# Mutating a minibinder against retinoid-binding protein 7

The target is mammalian retinoid-binding protein 7, a member of the intracellular lipid-binding protein family.

Target sequence: MPADLSGTWNLLSSDNFEGYMLALGIDFATRKIAKLLKPQKVIEQNGDSFTIQTCSSLRNYLVKFKVGEEFEEDNKGLDNRKCTSLVTWENDKLTCVQRGEKKNRGWSHWIEGDQLHLEMFCEGQVCKQTFQRA

The starting design is a helical minibinder of 72 residues: SRAAIRRARKALREQEDLVELTKEVIAMGEEAARAGRPKYTPEFMESLRQQLRKSKVEAARMRRELERMERQ

Here is the predicted structure of the unmutated complex.
């Protein structure tokens, strides 16, 4: 049974966000600011359909998708790359493969206890984050 | 408690660091633009200015709360 990830989630911890941003080619000044931000993640889940927002005082990023259906993702405001992305459920984790210029790019979201976990990966870099319900 | 005060002070310091860093990045972007070699788009510069305003407000709120805690 798929987990229900819906909610408003506040960042608790972040590991190797710098390495992930470097792999994406994010400029130095933006990386320094981003490391100090405490983003809020808002997930709306309705059946197989998701809206995931990552909100901070600097910028908001939004993605909408349906599990199992490829979609064109515009990473405007992050690294500005376009991807052909696919989200599936893998071992109780909501997992995205982001196909495009960057290799081995994707992410996984899952619930463990009362925390939301996120891994973001790109070209051998893995950023691990945890969130608490707001 | 003393532990709660220490956590609040750390959080306030981090927020103040964000304020100062954002000021520095804005200054760099403005200097580059004045030299005819803009480093950032006007939209990103506006985002930085909004970030600065928000961060200052939050730092002030955190400072007031810390002062209340230290009085107990």
């Amino acid at each position: 049974m798929p987990a229900d990830l819906s909610g408003t989630w506040n960042l608790l911890s972040s590991d190797n966000f710098e390495g992930y941003m470097l792999a994406l080619g994010i400029d130095f000044a933006t990386r320094k600011i981003a490391k100090l931000l405490k983003p809020q993640k808002v997930i709306e889940q309705n059946g197989d359909s998701f809206t995931i927002q990552t909100c901070s005082s600097l910028r908001n990023y939004l993605v909408k998708f349906k599990v199992g259906e490829e979609f064109e993702e515009d990473n405007k405001g992050l690294d500005n790359r376009k991807c052909t992305s696919l989200v599936t459920w893998e071992n109780d984790k909501l997992t995205c493969v982001q196909r495009g210029e960057k290799k081995n790019r994707g992410w996984s979201h899952w619930i463990e206890g009362d925390q939301l976990h996120l891994e973001m990966f790109c070209e051998g870099q893995v950023c691990k984050q945890t969130f608490q319900r707001a | 408690s003393r532990a709660a005060i220490r956590r609040a002070r750390k959080a306030l310091r981090e927020q103040e660091d964000l304020v100062e860093l954002t000021k520095e990045v804005i200054a760099m972007g403005e200097e580059a633009a004045r030299a005819g070699r803009p480093k950032y788009t006007p939209e990103f510069m506006e985002s930085l200015r909004q970030q600065l305003r928000k961060s200052k407000v939050e730092a002030a709120r955190m400072r007031r709360e810390l002062e209340r805690m230290e009085r107990q």

The site on the target centres on a helix carrying Ala29, Thr30, Lys32, Ile33 and Leu36. Flanking loops contribute Asp27, Leu37 and Lys38, and another loop supplies Ser57, Leu58 and Arg59.

From the binder's helix 1, Glu14 forms a salt bridge with target Lys38, while Leu18, Leu21 and Val25 lie along the target helix. From helix 2, Phe44, Gln51 and Lys54 meet the target's Ser57 and Leu58.

All structures and outcomes here are computational predictions, not measurements. Each trial adds a mutation to the baseline, meaning the best design so far, and is judged against it.

## Trial 1: K54E

Binder Lys54, on helix 2, rests against target Ser57, and K54E reverses its charge. The predicted binding outlook is negative, so Lys54 stays. The variant cannot be placed reliably on the target, which leaves the cause uncertain, though glutamate may be too short to reproduce lysine's packing.

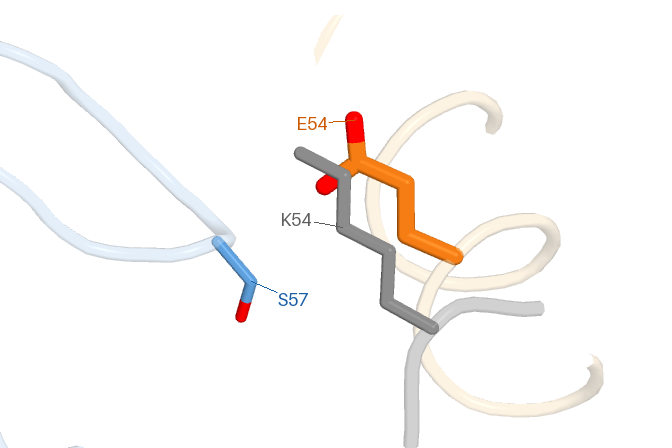
K54E beside target Ser57, with the old side chain in gray, the new one in orange and target residues in blue. In every panel, a dashed line is a polar contact in that particular model; the text goes by what most predictions agree on, which may be fewer bonds.

## Trial 2: L21V

Binder Leu21, on helix 1, contacts target Lys32 and Ile33. Shortening it to valine is predicted to give a better binder, and L21V joins the baseline. Val21 sits against target Lys32 and Leu36, and binder Glu24 gains a salt bridge to Lys32. The smaller side chain may let the helices settle so that these charges meet.

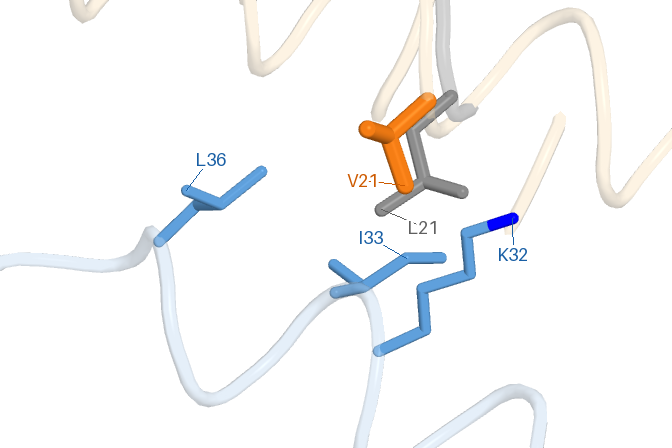
L21V with target Lys32, Ile33 and Leu36.

## Trial 3: S47V

Binder Ser47, on helix 2, only grazes target Leu58. S47V boosts predicted binding and is carried forward. Val47 makes similarly faint contact, so the contacts do not explain the gain. A nonpolar group may simply suit the neighbourhood of a leucine better than a hydroxyl does.

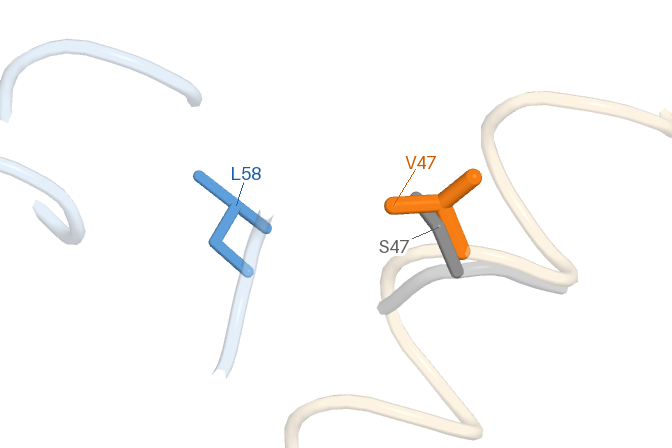
S47V with target Leu58.

## Trial 4: E24F

E24F puts an aromatic ring in place of binder Glu24, the helix 1 partner of target Lys32. The computed strength of binding shrinks sharply, and Glu24 stays. Phe24 finds no lasting contact with the target. The likely cost is the salt bridge, given up with no packing in return.

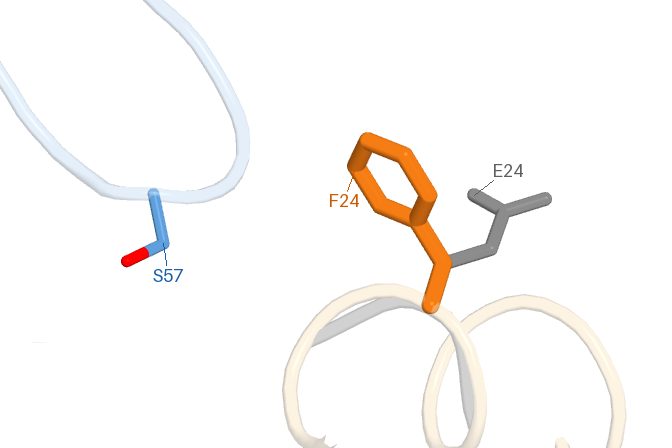
E24F with target Ser57, the old binder overlaid on the new pose.

## Trial 5: L18F

Binder Leu18, on helix 1, nestles against target Leu36 and Leu37. L18F keeps it hydrophobic but enlarges it. The predicted outlook is strongly negative, and the baseline holds. No dependable bound arrangement emerges, perhaps because a rigid ring cannot fit the space that leucine fills.

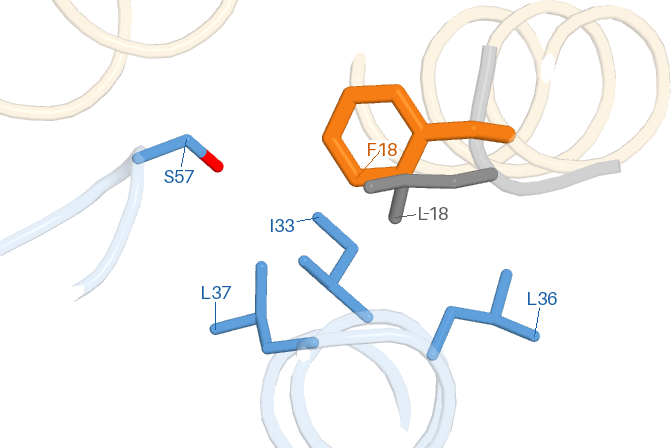
L18F with target Ile33, Leu36, Leu37 and Ser57.

## Trial 6: E14Y

Binder Glu14, on helix 1, pairs with target Lys38. Against the baseline, E14Y is predicted to give a far poorer binder, so Glu14 stays. The variant's position on the target is uncertain. Neutral tyrosine cannot form the salt bridge, which may be needed to anchor this end of the helix.

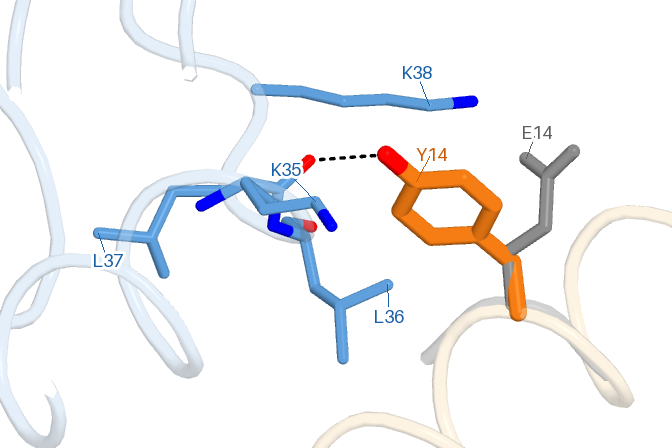
E14Y with target Lys35, Leu36, Leu37 and Lys38.

## Trial 7: L18K

L18K introduces a positive charge where binder Leu18 meets target Leu36 and Leu37. It greatly reduces predicted binding and is dropped. The complex cannot be modelled with confidence. Burying a charge among leucines is generally costly, because the charged group must shed water without gaining a partner, and that may apply here.

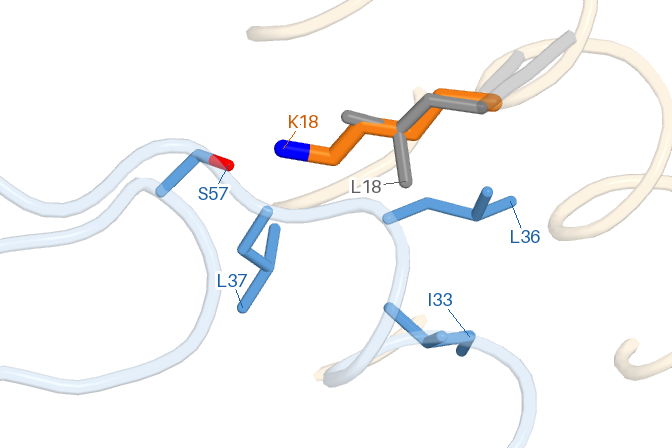
L18K overlaid on the earlier design's pose, with target Ile33, Leu36, Leu37 and Ser57.

## Trial 8: L18S

L18S offers the same target leucines a small polar side chain in place of binder Leu18. Predicted binding strength falls steeply, and leucine remains. No reliable placement is found. Serine probably leaves the hydrophobic patch uncovered, and together with phenylalanine and lysine it suggests that both size and nonpolar character matter.

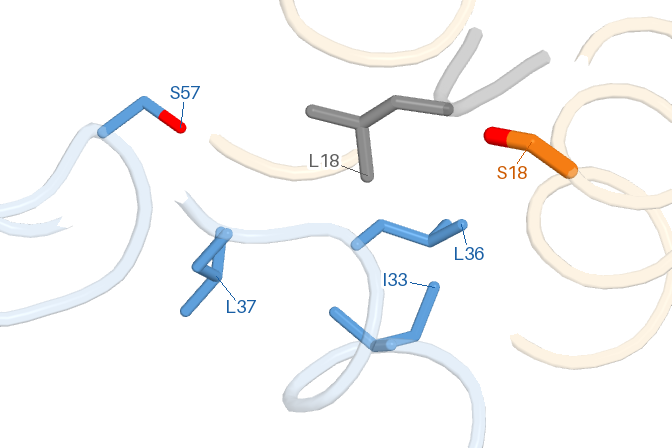
L18S with target Ile33, Leu36, Leu37 and Ser57.

## Trial 9: V21F

Binder Val21 lies against target Lys32 and Leu36, and V21F adds bulk there. The predicted outlook is strongly negative, so Val21 stays. The binder shifts, with Phe21 now against target Ala29 and Ile33. Binder Glu14 loses its salt bridge to target Lys38, while binder Leu18 and Tyr40 lose their packing with target Leu37 and Ala29, respectively. Since valine also outperforms leucine, this position seems to have room only for a compact side chain.

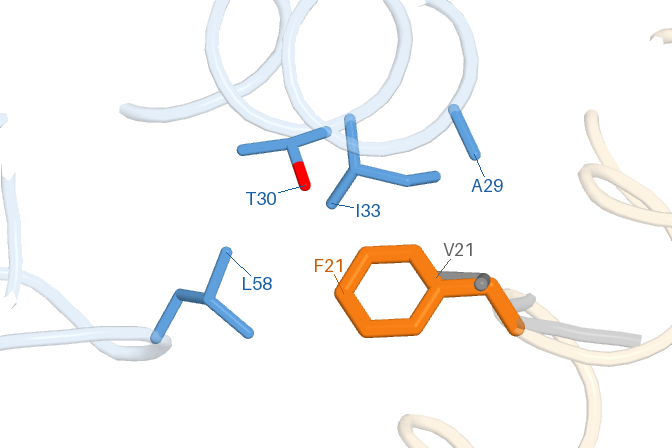
V21F with target Ala29, Thr30, Ile33 and Leu58, the old binder overlaid on the new pose.

## Trial 10: F44H

In the current baseline, binder Phe44 on helix 2 lightly brushes target Ala29, Thr30 and Arg59. F44H is predicted to give a poorer binder and is set aside. His44 retains only a faint touch on Thr30. Its smaller, more polar ring probably covers less of this surface.

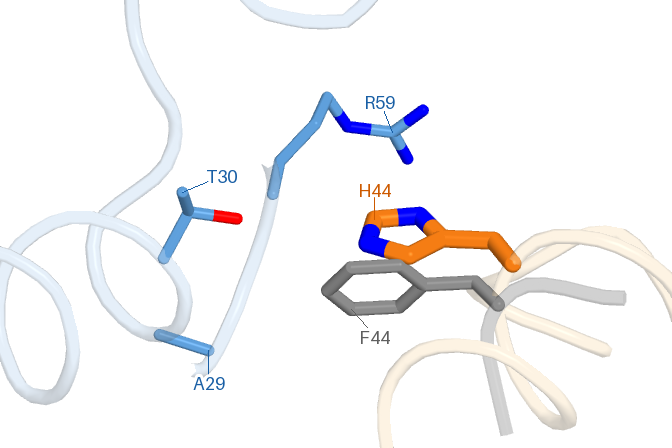
F44H with target Ala29, Thr30 and Arg59.

## Trial 11: F44Y

F44Y adds a hydroxyl to binder Phe44, the ring skimming target Ala29, Thr30 and Arg59. It boosts predicted binding and enters the baseline. Tyr44 hydrogen-bonds to Thr30 and packs against Arg59, so the hydroxyl plausibly fixes a loosely held ring in place.

Other contacts adjust too. Binder Met28 gains packing with target Ala29, and binder Val47 with target Leu58, while binder Tyr40 moves from target Ala29 to Asp27.

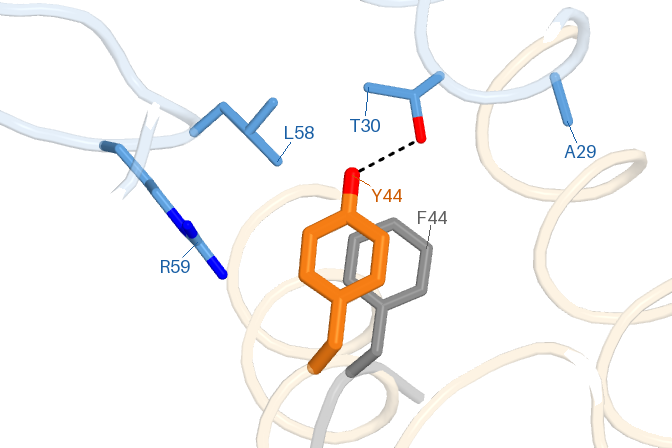
F44Y with target Ala29, Thr30, Leu58 and Arg59.

## Trial 12: V25T

Binder Val25, on helix 1, contacts target Ala29 and Ile33. V25T swaps a methyl for a hydroxyl while preserving the branched shape. Predicted binding strength grows, and the mutation is kept. Thr25 has the same partners, while binder Asp17 gains contact with target Leu36 and binder Met28 leaves target Ala29. A subtle repositioning of the helix may be responsible, but the contacts give no clear explanation.

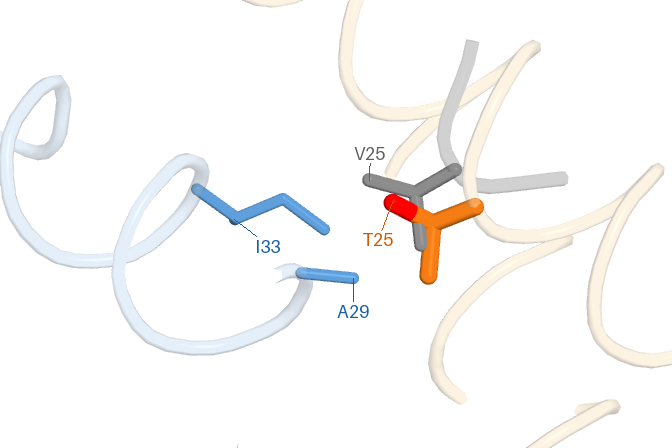
V25T with target Ala29 and Ile33.

## Trial 13: Y40F

Tyr40, in the binder's loop, packs against target Asp27 and hydrogen-bonds to it. Y40F removes its hydroxyl. The predicted outlook is negative, and Tyr40 stays. Phe40 only grazes target Asp27 and Ala29, and packing is lost between binder Thr25 and Ala29 and between binder Lys39 and Asp27. The hydrogen bond probably holds this whole region close to the target.

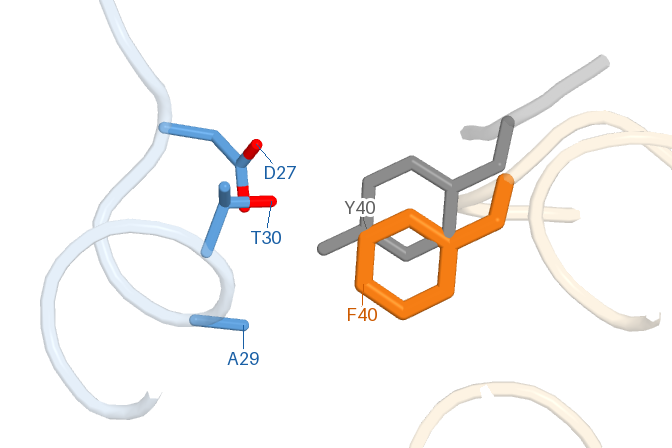
Y40F with target Asp27, Ala29 and Thr30.

## Trial 14: Y44F

Binder Tyr44 hydrogen-bonds to target Thr30, and Y44F restores the original phenylalanine. This is predicted to leave a far poorer binder, so Tyr44 stays. No trustworthy bound structure results, consistent with an important role for the hydroxyl. Earlier baselines accommodate Phe44 alongside Val25, so the benefit of Thr25 may depend on Tyr44.

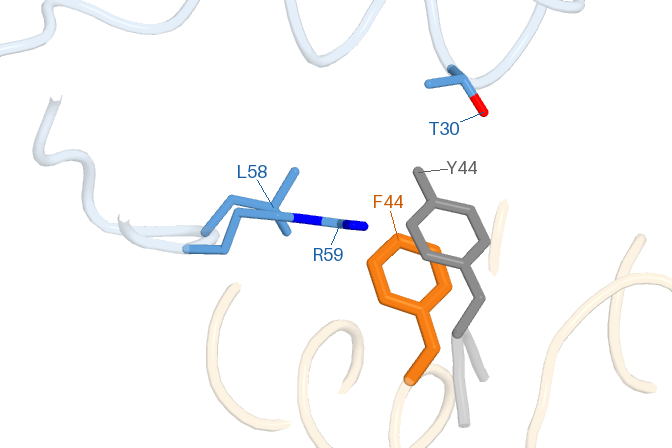
Y44F with target Thr30, Leu58 and Arg59.

## Trial 15: Y44D

Y44D replaces binder Tyr44, the partner of target Thr30, with a short acidic residue. It greatly reduces predicted binding and is discarded. Asp44 forms a salt bridge with target Arg59, but the bond to Thr30 is gone, and binder Asp17 and Tyr40 lose their packing with target Leu36 and Asp27, respectively. The position seems to need a long aromatic body with a hydrogen-bonding tip, which only tyrosine supplies among the residues tried.

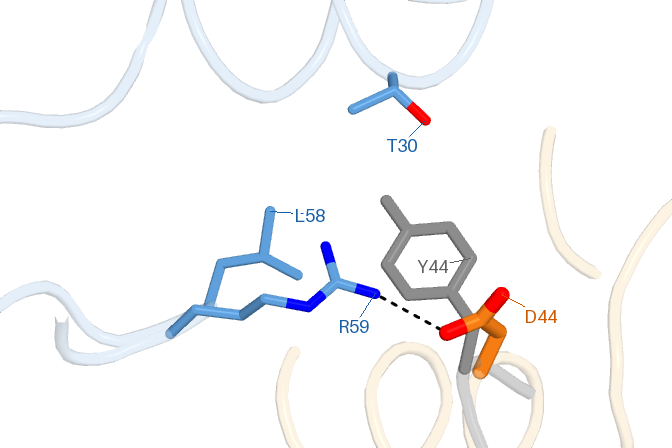
Y44D with target Thr30, Leu58 and Arg59.

## Trial 16: L18T

Binder Leu18 now contacts target Ile33 as well as Leu36 and Leu37. For L18T, the computed strength of binding shrinks sharply, and the baseline stands. The variant has no well-defined place on the target. Threonine, though branched, is shorter and more polar than leucine and probably cannot span the patch.

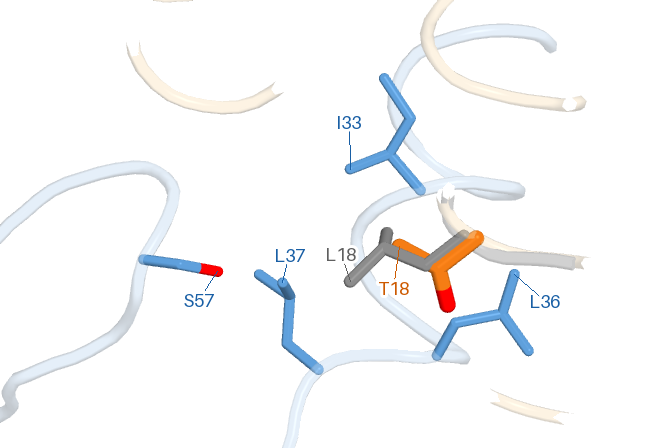
L18T overlaid on the earlier design's pose, with target Ile33, Leu36, Leu37 and Ser57.

## Trial 17: K39Q

Lys39, in the binder's loop, leans on target Asp27, and K39Q removes its charge. The predicted outlook is roughly neutral, and the baseline keeps Lys39. Gln39 makes only slight contact with Asp27, suggesting that neither the lysine's charge nor its packing contributes much.

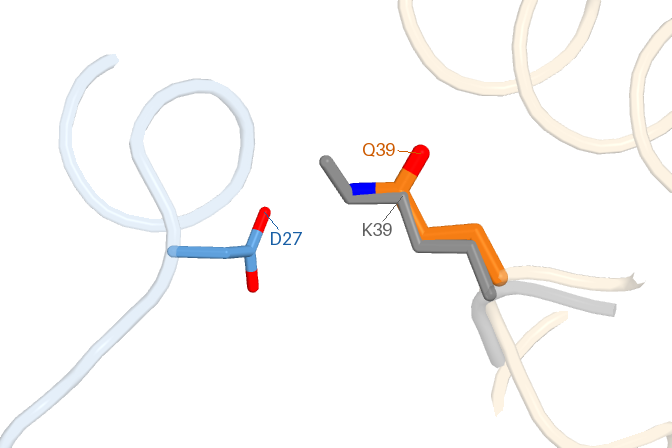
K39Q with target Asp27.

## Trial 18: T22M

Binder Thr22, on helix 1, just reaches target Ile33. Lengthening it to methionine is predicted to give a far poorer binder, so Thr22 stays. No convincing complex is obtained. Methionine may crowd the gap between the proteins, since even a residue with little contact can have little room to grow.

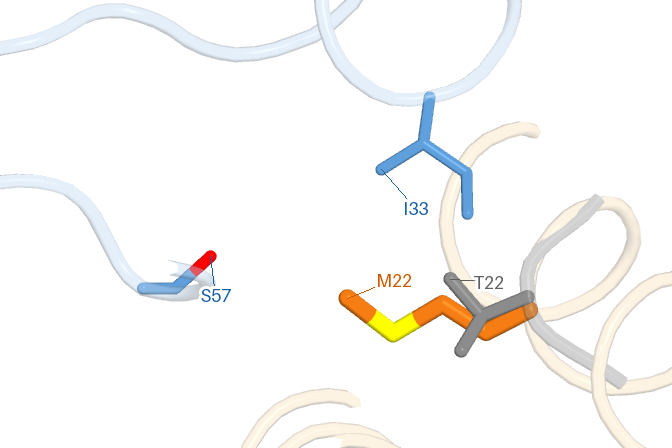
T22M with target Ile33 and Ser57.

## The design with L21V, V25T, F44Y and S47V

The best design overall is the baseline set in trial 12. It is predicted to bind far better than the starting design, and its interface is modelled with confidence.

Final sequence: SRAAIRRARKALREQEDLVEVTKETIAMGEEAARAGRPKYTPEYMEVLRQQLRKSKVEAARMRRELERMERQ

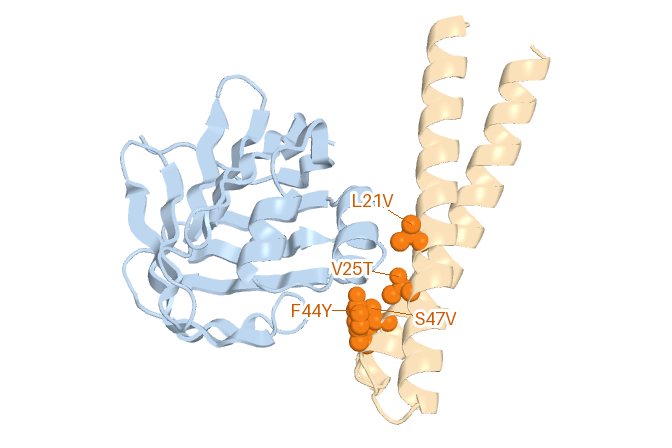
The whole final complex, with the target in pale blue, the binder in pale orange and side chains that differ from the start as orange spheres.

## What this target wants from a binder

On the binder's helix 1, the predictions favor closely fitted side chains flanked by acidic ones. Leu18 covers target Ile33, Leu36 and Leu37, with compact Val21 and Thr25 continuing along the target helix. Binder Glu14 and Glu24 pair with target Lys38 and Lys32, respectively.

In the binder's loop and helix 2, they favor tyrosines whose hydroxyls find partners: Tyr40 with target Asp27, and Tyr44 with target Thr30. Valine is preferred to serine at binder position 47, beside target Leu58, and lysine to glutamate at 54, beside target Ser57. Binder Gln51 also hydrogen-bonds to that target loop, though no trial tests it, and position 39 accepts lysine or glutamine.

The predictions argue against bulk at binder positions 21 and 22, against aromatic, charged or small polar replacements for Leu18, against trading either glutamate for a ring, and against removing either tyrosine hydroxyl.